# Substitutions in a nanobody against a deazaflavin-dependent oxidoreductase

The target was a nitroreductase family deazaflavin-dependent oxidoreductase from the Terrabacteria group: MAQIPDDLAAANRKLIGEFRAAGRSLPGRPLLLLTTTGARTGTARTTPMMYVRLDDRLLVIASAAGSPRHPDWYHNLVANPDVTVEVDGEEYRATARPADDRDALFARIEERYPFFTDHQAGVDRRIPVVELIRA

The starting nanobody, numbered sequentially, was: QVKLEESGGGLVQAGRSLRLSCAASEHLIFFRLMGWFRQAPGKERESVAVIRTYDGEISYADSVKGRFTISRDNAKKTLYLQMNSLKPEDTAVYYCAALYVGGGLYLSWGQGTQVTVSS

Here is the predicted structure of the unmutated complex.
């Protein structure tokens, strides 16, 4: 029985398992898995998230669904930029870098996905755009 | 965050039908699961119907099977609940909910719409 879970951690594990079992790609769905090192714990933390490709750059957006604070995975990659990416049937190491050209990228992202404009308008923080660069 | 807005609730006589709508602020392809929940006074919120958006798998609560139908219109970004043969025990606030993937997994809820079924 498909159900919306009470426990987001359990839902996260289930989505990760489904993505991997599908060969690390869901056609038509801009989804990747990002594995960071927990800034406080030192343990691996895997998060499924949407991505955007612009000019061959692989980007993820730290909007946290409009939350006033940056998501944990953003803090983790700032502390340790060595990450693992699972996308398009591949798994590889990458360097995560908050983009210096964030405003230009975010404007293009908003064009494709207008709901990011609402996310940014609803928070005081500048929502980061993070580039994932193959190691 | 993705906004969900329910409509279509009201007062209705037992045996009649209502159709609930849930308008989403973004395309349903970003949602993993969408569903309807209900909460009667003094009771816990319970699942009514859930659809897995990428393959269309549907689950219903036993209490509504054969009477309620969940459906969606991707072009209108809208989830529906057709409620037939309504009973007084269906009286509740009905909520739309969606599990969506952005920069992580997120759960969005609508504000709810009241359904009251009189005998």

Every structure and binding outcome here was predicted by computation, and none was measured.

## A to T at position 98 and Y to N at position 106

In the binder's CDR3, A98 grazed target I4, while Y106 rested against target A64 and A65. The double substitution was predicted to reduce affinity. The design could not be placed reliably on the target. Losing the aromatic ring may have cost packing, but neither change was tested alone.

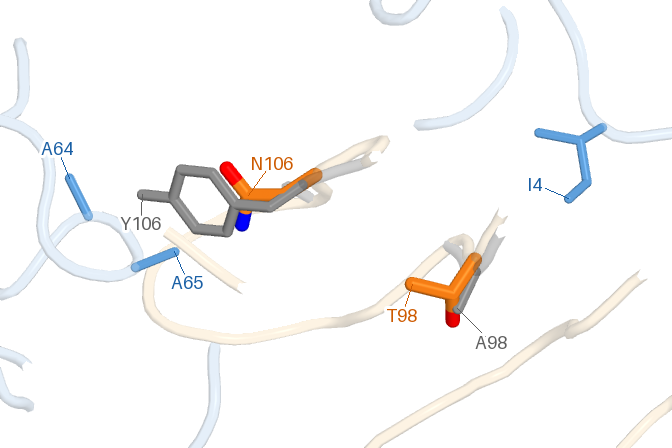
A to T at position 98 and Y to N at position 106, with old side chains gray, new ones orange, and target I4, A64 and A65 blue. Dashes in these pictures mark polar contacts in a single prediction; the text counts only contacts that most of the models share.

## L to Y at position 105

L105 in CDR3 lay against the target's helical residues A11, N12 and L15. Carrying tyrosine, the design fell far short of the starting nanobody in predicted binding. Its position on the target was uncertain. Leucine's branched, nonpolar shape probably suited this helix better than a long, rigid ring.

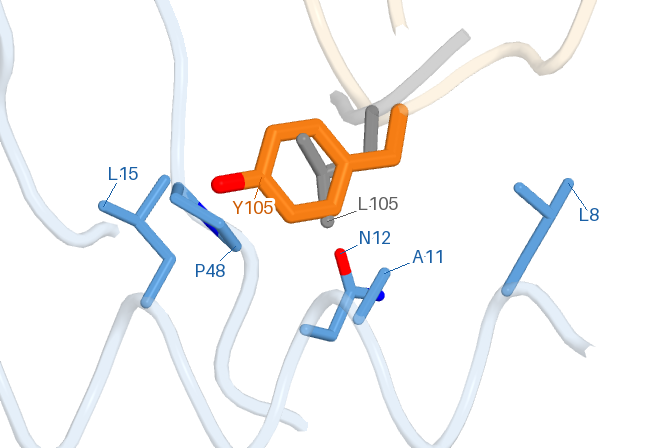
L to Y at position 105, near target A11, N12 and L15.

## G to Y at position 104

G104 in CDR3 made slight contact with target T47, P48 and M49. The predicted effect of tyrosine was much weaker binding. No dependable arrangement emerged, perhaps because the loop needed glycine's small size or backbone freedom here.

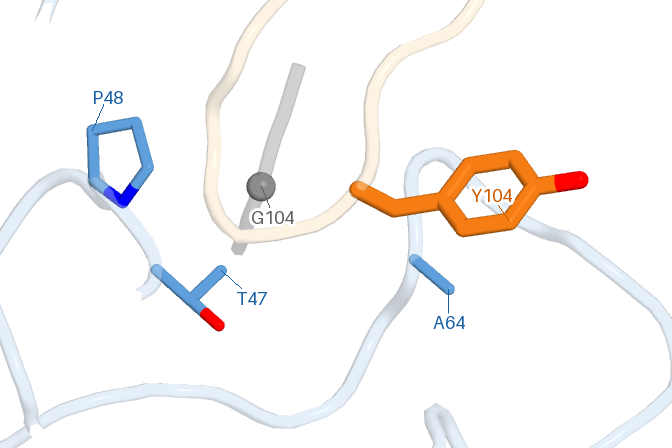
G to Y at position 104, near target T47, P48 and A64.

## V to W at position 50

V50 in CDR2 sat against A2, Q3 and I4 at the target's N terminus. Relative to the starting nanobody, tryptophan made a far poorer predicted binder. The complex was too uncertain to interpret, though the bulky indole may have crowded out this terminal segment.

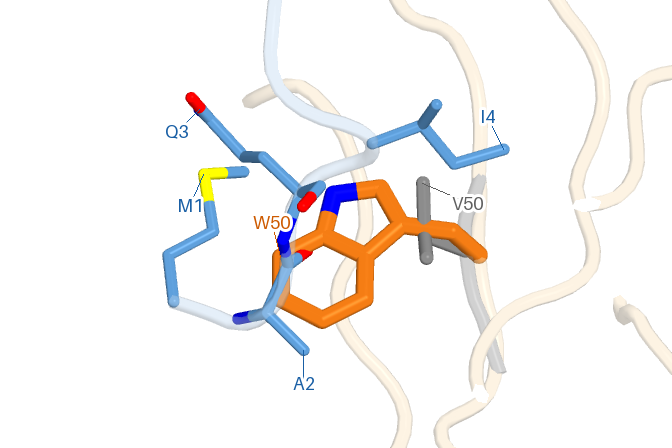
V to W at position 50, overlaid on the earlier pose beside target M1, A2, Q3 and I4.

## F to D at position 30

F30 in CDR1 packed against target M50 and Y113. The prediction classed the aspartate substitution as affinity-reducing. It gave no convincing placement, and a short, charged side chain was probably a poor partner for methionine and an aromatic ring.

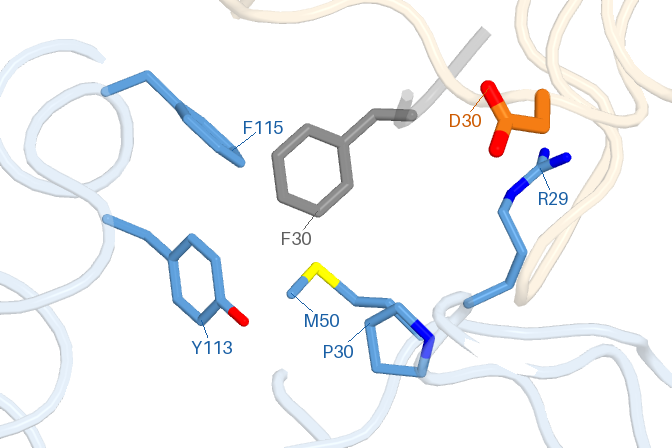
F to D at position 30, overlaid on the earlier pose beside target M50, Y113 and F115.

## G to D at position 103 and L to Y at position 105

In CDR3, the G103 backbone hydrogen-bonded to target W73, and L105 touched target A11, N12 and L15. This design greatly underperformed the starting nanobody in modelled binding. Its contacts could not be assigned with confidence. Because Y105 alone had already caused a large setback, the result said little about aspartate.

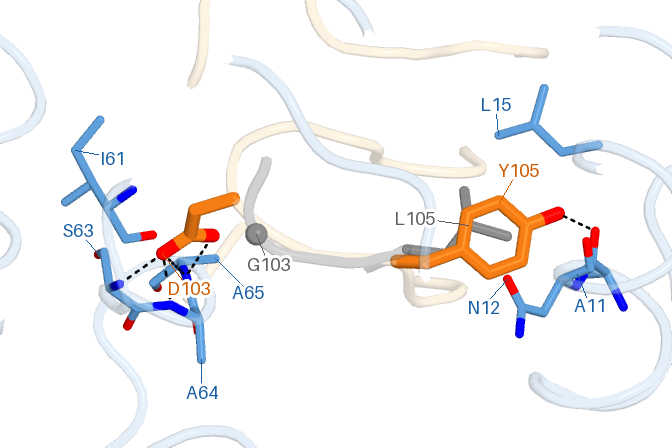
G to D at position 103 and L to Y at position 105, near target A11, N12, L15 and A64.

## G to Y at position 103

Binder G103, with its backbone bond to target W73, was next replaced alone. Binding was expected to become weaker with tyrosine. No reliable complex resulted, and the ring may have been too large for the space around this part of CDR3.

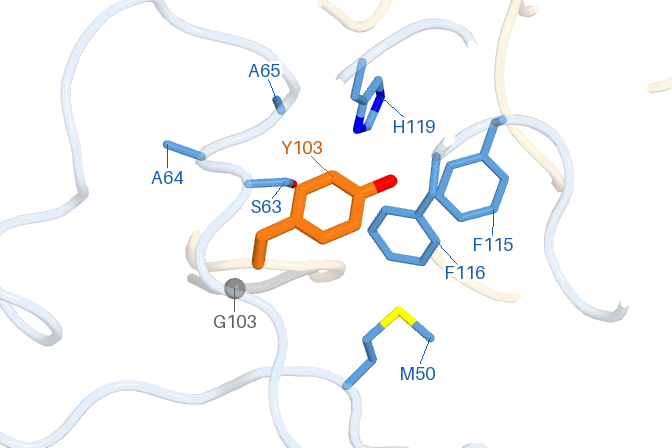
G to Y at position 103, near target M50, S63, A64 and A65.

## Y to F at position 54

Y54 in CDR2 only brushed target E18 and R29. Relative to the starting nanobody, phenylalanine made a better predicted binder, and this became the best design so far.

F54 nestled against target L15, L26, R29 and L31. Removing the hydroxyl probably let the ring settle among the leucines without burying a polar group. Elsewhere, binder F30 gained contact with target F115, while binder G102 lost its backbone bond to target M50.

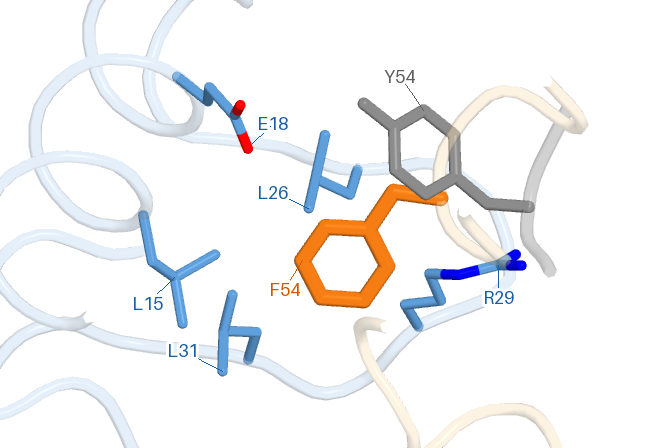
Y to F at position 54, near target L15, L26, R29 and L31.

## I to Y at position 29 and F to M at position 54

I29 in CDR1 skimmed target G28, R29 and P30, while binder F54 occupied the leucine patch. Together, the substitutions were computed to reduce affinity, so F54 was kept.

Y29 only grazed target R29, and M54 packed against that arginine but no longer against the leucines. This lost hydrophobic contact was a plausible cause, although the changes were not separated.

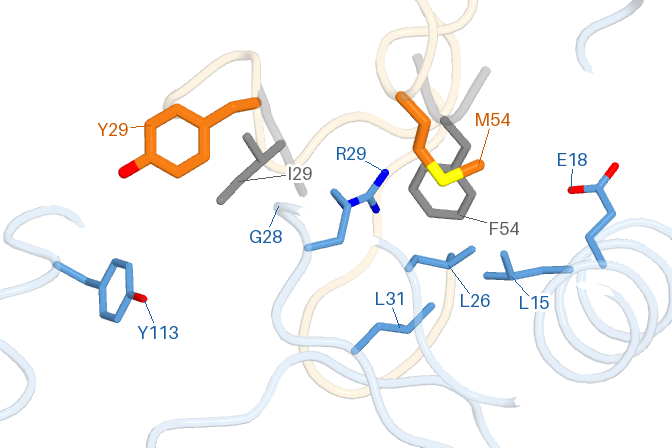
I to Y at position 29 and F to M at position 54, near target L15, L26, R29 and L31.

## V to E at position 101 and Y to K at position 106

In CDR3, V101 touched target L15, L31, P48 and M49, and Y106 covered target A64 and A65. The design carrying both charges lagged far behind the best design so far in predicted binding. It lacked a trustworthy placement. Either charge, or both, may have been costly to strip of water against these nonpolar surfaces.

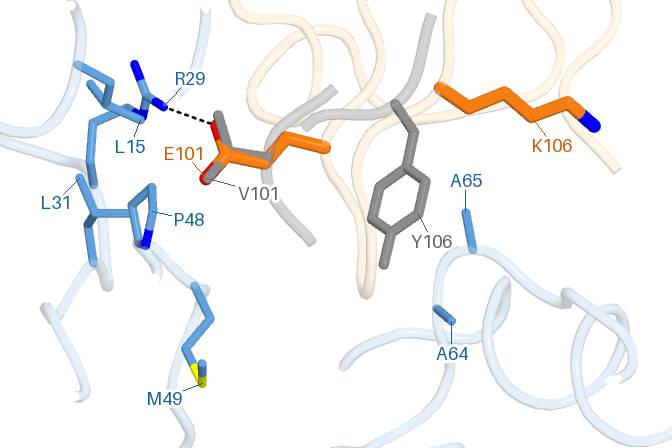
V to E at position 101 and Y to K at position 106, near target L31, M49, A64 and A65.

## R to N at position 32 and F to D at position 54

R32 in CDR1 touched target L15 and formed a salt bridge with E18, but sat near the target's positive K14. Binder F54 lay on the leucine patch. The pair's predicted effect was weaker binding.

N32 retained only the L15 contact, and D54 exchanged the ring's packing for a salt bridge with target R29. The new ion pair apparently could not make up for the combined losses.

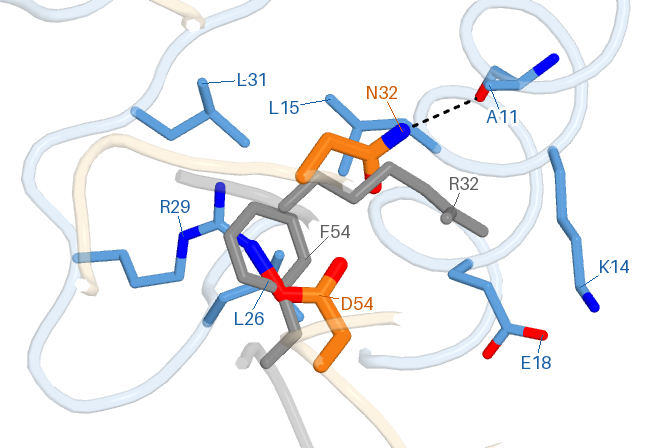
R to N at position 32 and F to D at position 54, near target K14, L15, E18 and R29.

## G to D at position 103

Binder G103 still held target W73 through its backbone. Relative to the best design so far, aspartate made a better modelled binder, and it was carried forward with F54.

D103 kept that bond, packed against W73, and added hydrogen bonds to W73 and the target's A64 backbone. The bond between binder G102 and target M50 also returned. A short carboxylate probably reached hydrogen-bond donors where tyrosine had fitted poorly. Its earlier pairing with Y105 may have masked this benefit, though that design also lacked F54.

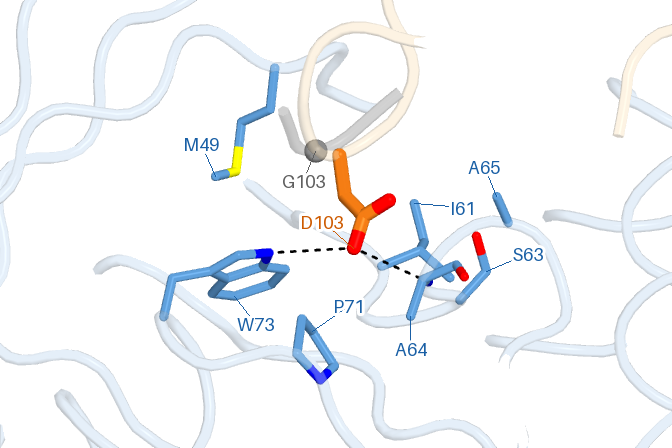
G to D at position 103, near target S63, A64 and W73.

## I to F at position 29 and L to Y at position 105

Binder I29 bonded to target R29 through its backbone, and binder L105 contacted target A11 and N12. The prediction classed the pair as strongly affinity-reducing.

F29 lost the hydrogen bond and scarcely reached R29. Y105 packed against target A11, N12 and L15 and bonded to the A11 backbone. These contacts did not explain so large a drop, but every design containing Y105 had fared much worse.

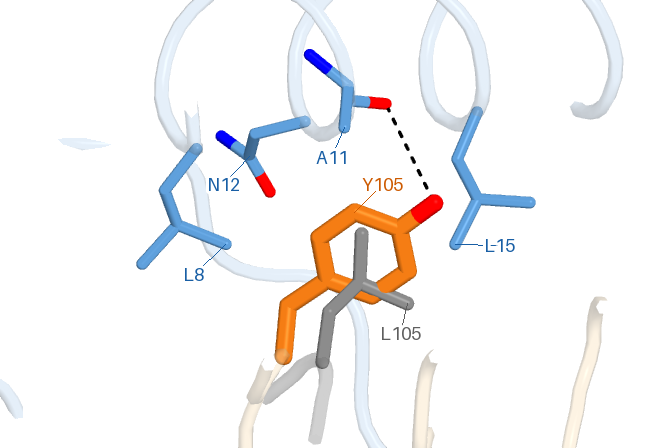
L to Y at position 105, near target L8, A11, N12 and L15.

## L to V at position 33

L33 in CDR1 leaned on target I4. With valine, the nanobody roughly matched the best design so far in predicted binding, and leucine was retained. V33 still reached I4, suggesting that either aliphatic side chain could serve.

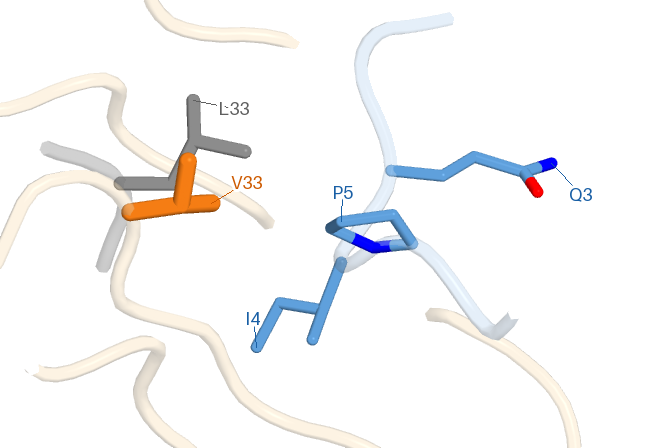
L to V at position 33, near target Q3, I4 and P5.

## R to Y at position 32 and R to N at position 52

R32 in CDR1 touched target L15, and R52 in CDR2 touched target A2. Both formed salt bridges with target E18 while lying near the like-charged K14. The expected effect of replacing them was stronger binding, and both substitutions were kept.

Y32 lay along target K14, L15 and E18, hydrogen-bonding to E18 and the L15 backbone. N52 also bonded to E18, and binder T53 gained a hydrogen bond to target R29. Neutral side chains probably relieved repulsion from K14 while still engaging E18, but neither could be credited alone.

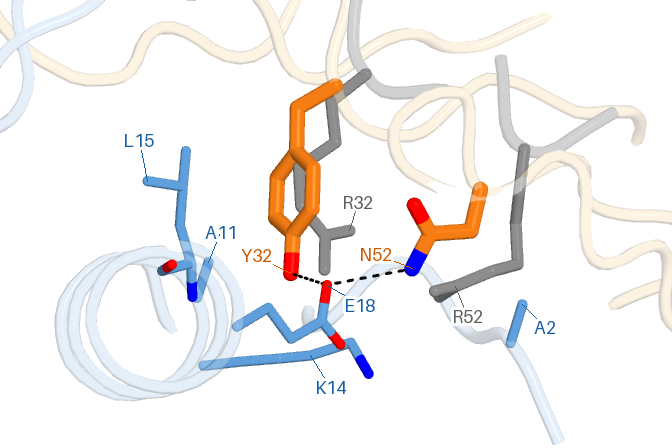
R to Y at position 32 and R to N at position 52, near target A2, K14, L15 and E18.

## What this target wanted from a binder

The overall best design carried Y32, N52, F54 and D103: QVKLEESGGGLVQAGRSLRLSCAASEHLIFFYLMGWFRQAPGKERESVAVINTFDGEISYADSVKGRFTISRDNAKKTLYLQMNSLKPEDTAVYYCAALYVGDGLYLSWGQGTQVTVSS

It was predicted to bind far better than the starting nanobody, with a confidently modelled interface.

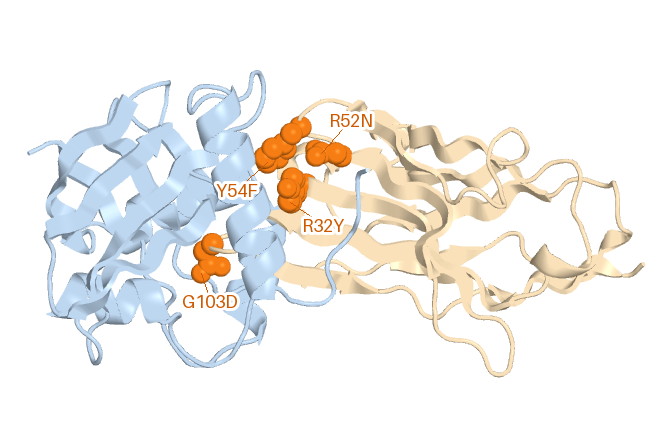
The final complex, with the target pale blue, the binder pale orange and the substituted side chains as orange spheres.

The predictions favored nonpolar side chains on the target's hydrophobic patches: phenylalanine at binder position 54 against L15, L26 and L31, phenylalanine at 30 against M50, Y113 and F115, and leucine at 105 against the helix bearing A11 and L15. Modest aliphatic residues at 33 and 50 suited the target's N terminus. Binder V101 and Y106 also seemed worth keeping, although each was changed only in a pair.

Favored polar groups had specific partners: aspartate at 103 for target W73 and the A64 backbone, and neutral tyrosine and asparagine at 32 and 52, together, for target E18.

The predictions argued against large rings at binder positions 50, 103, 104 and 105, and against aspartate at 30. With less certainty, they disfavored charges at 54, 101 and 106, and arginines beside target K14.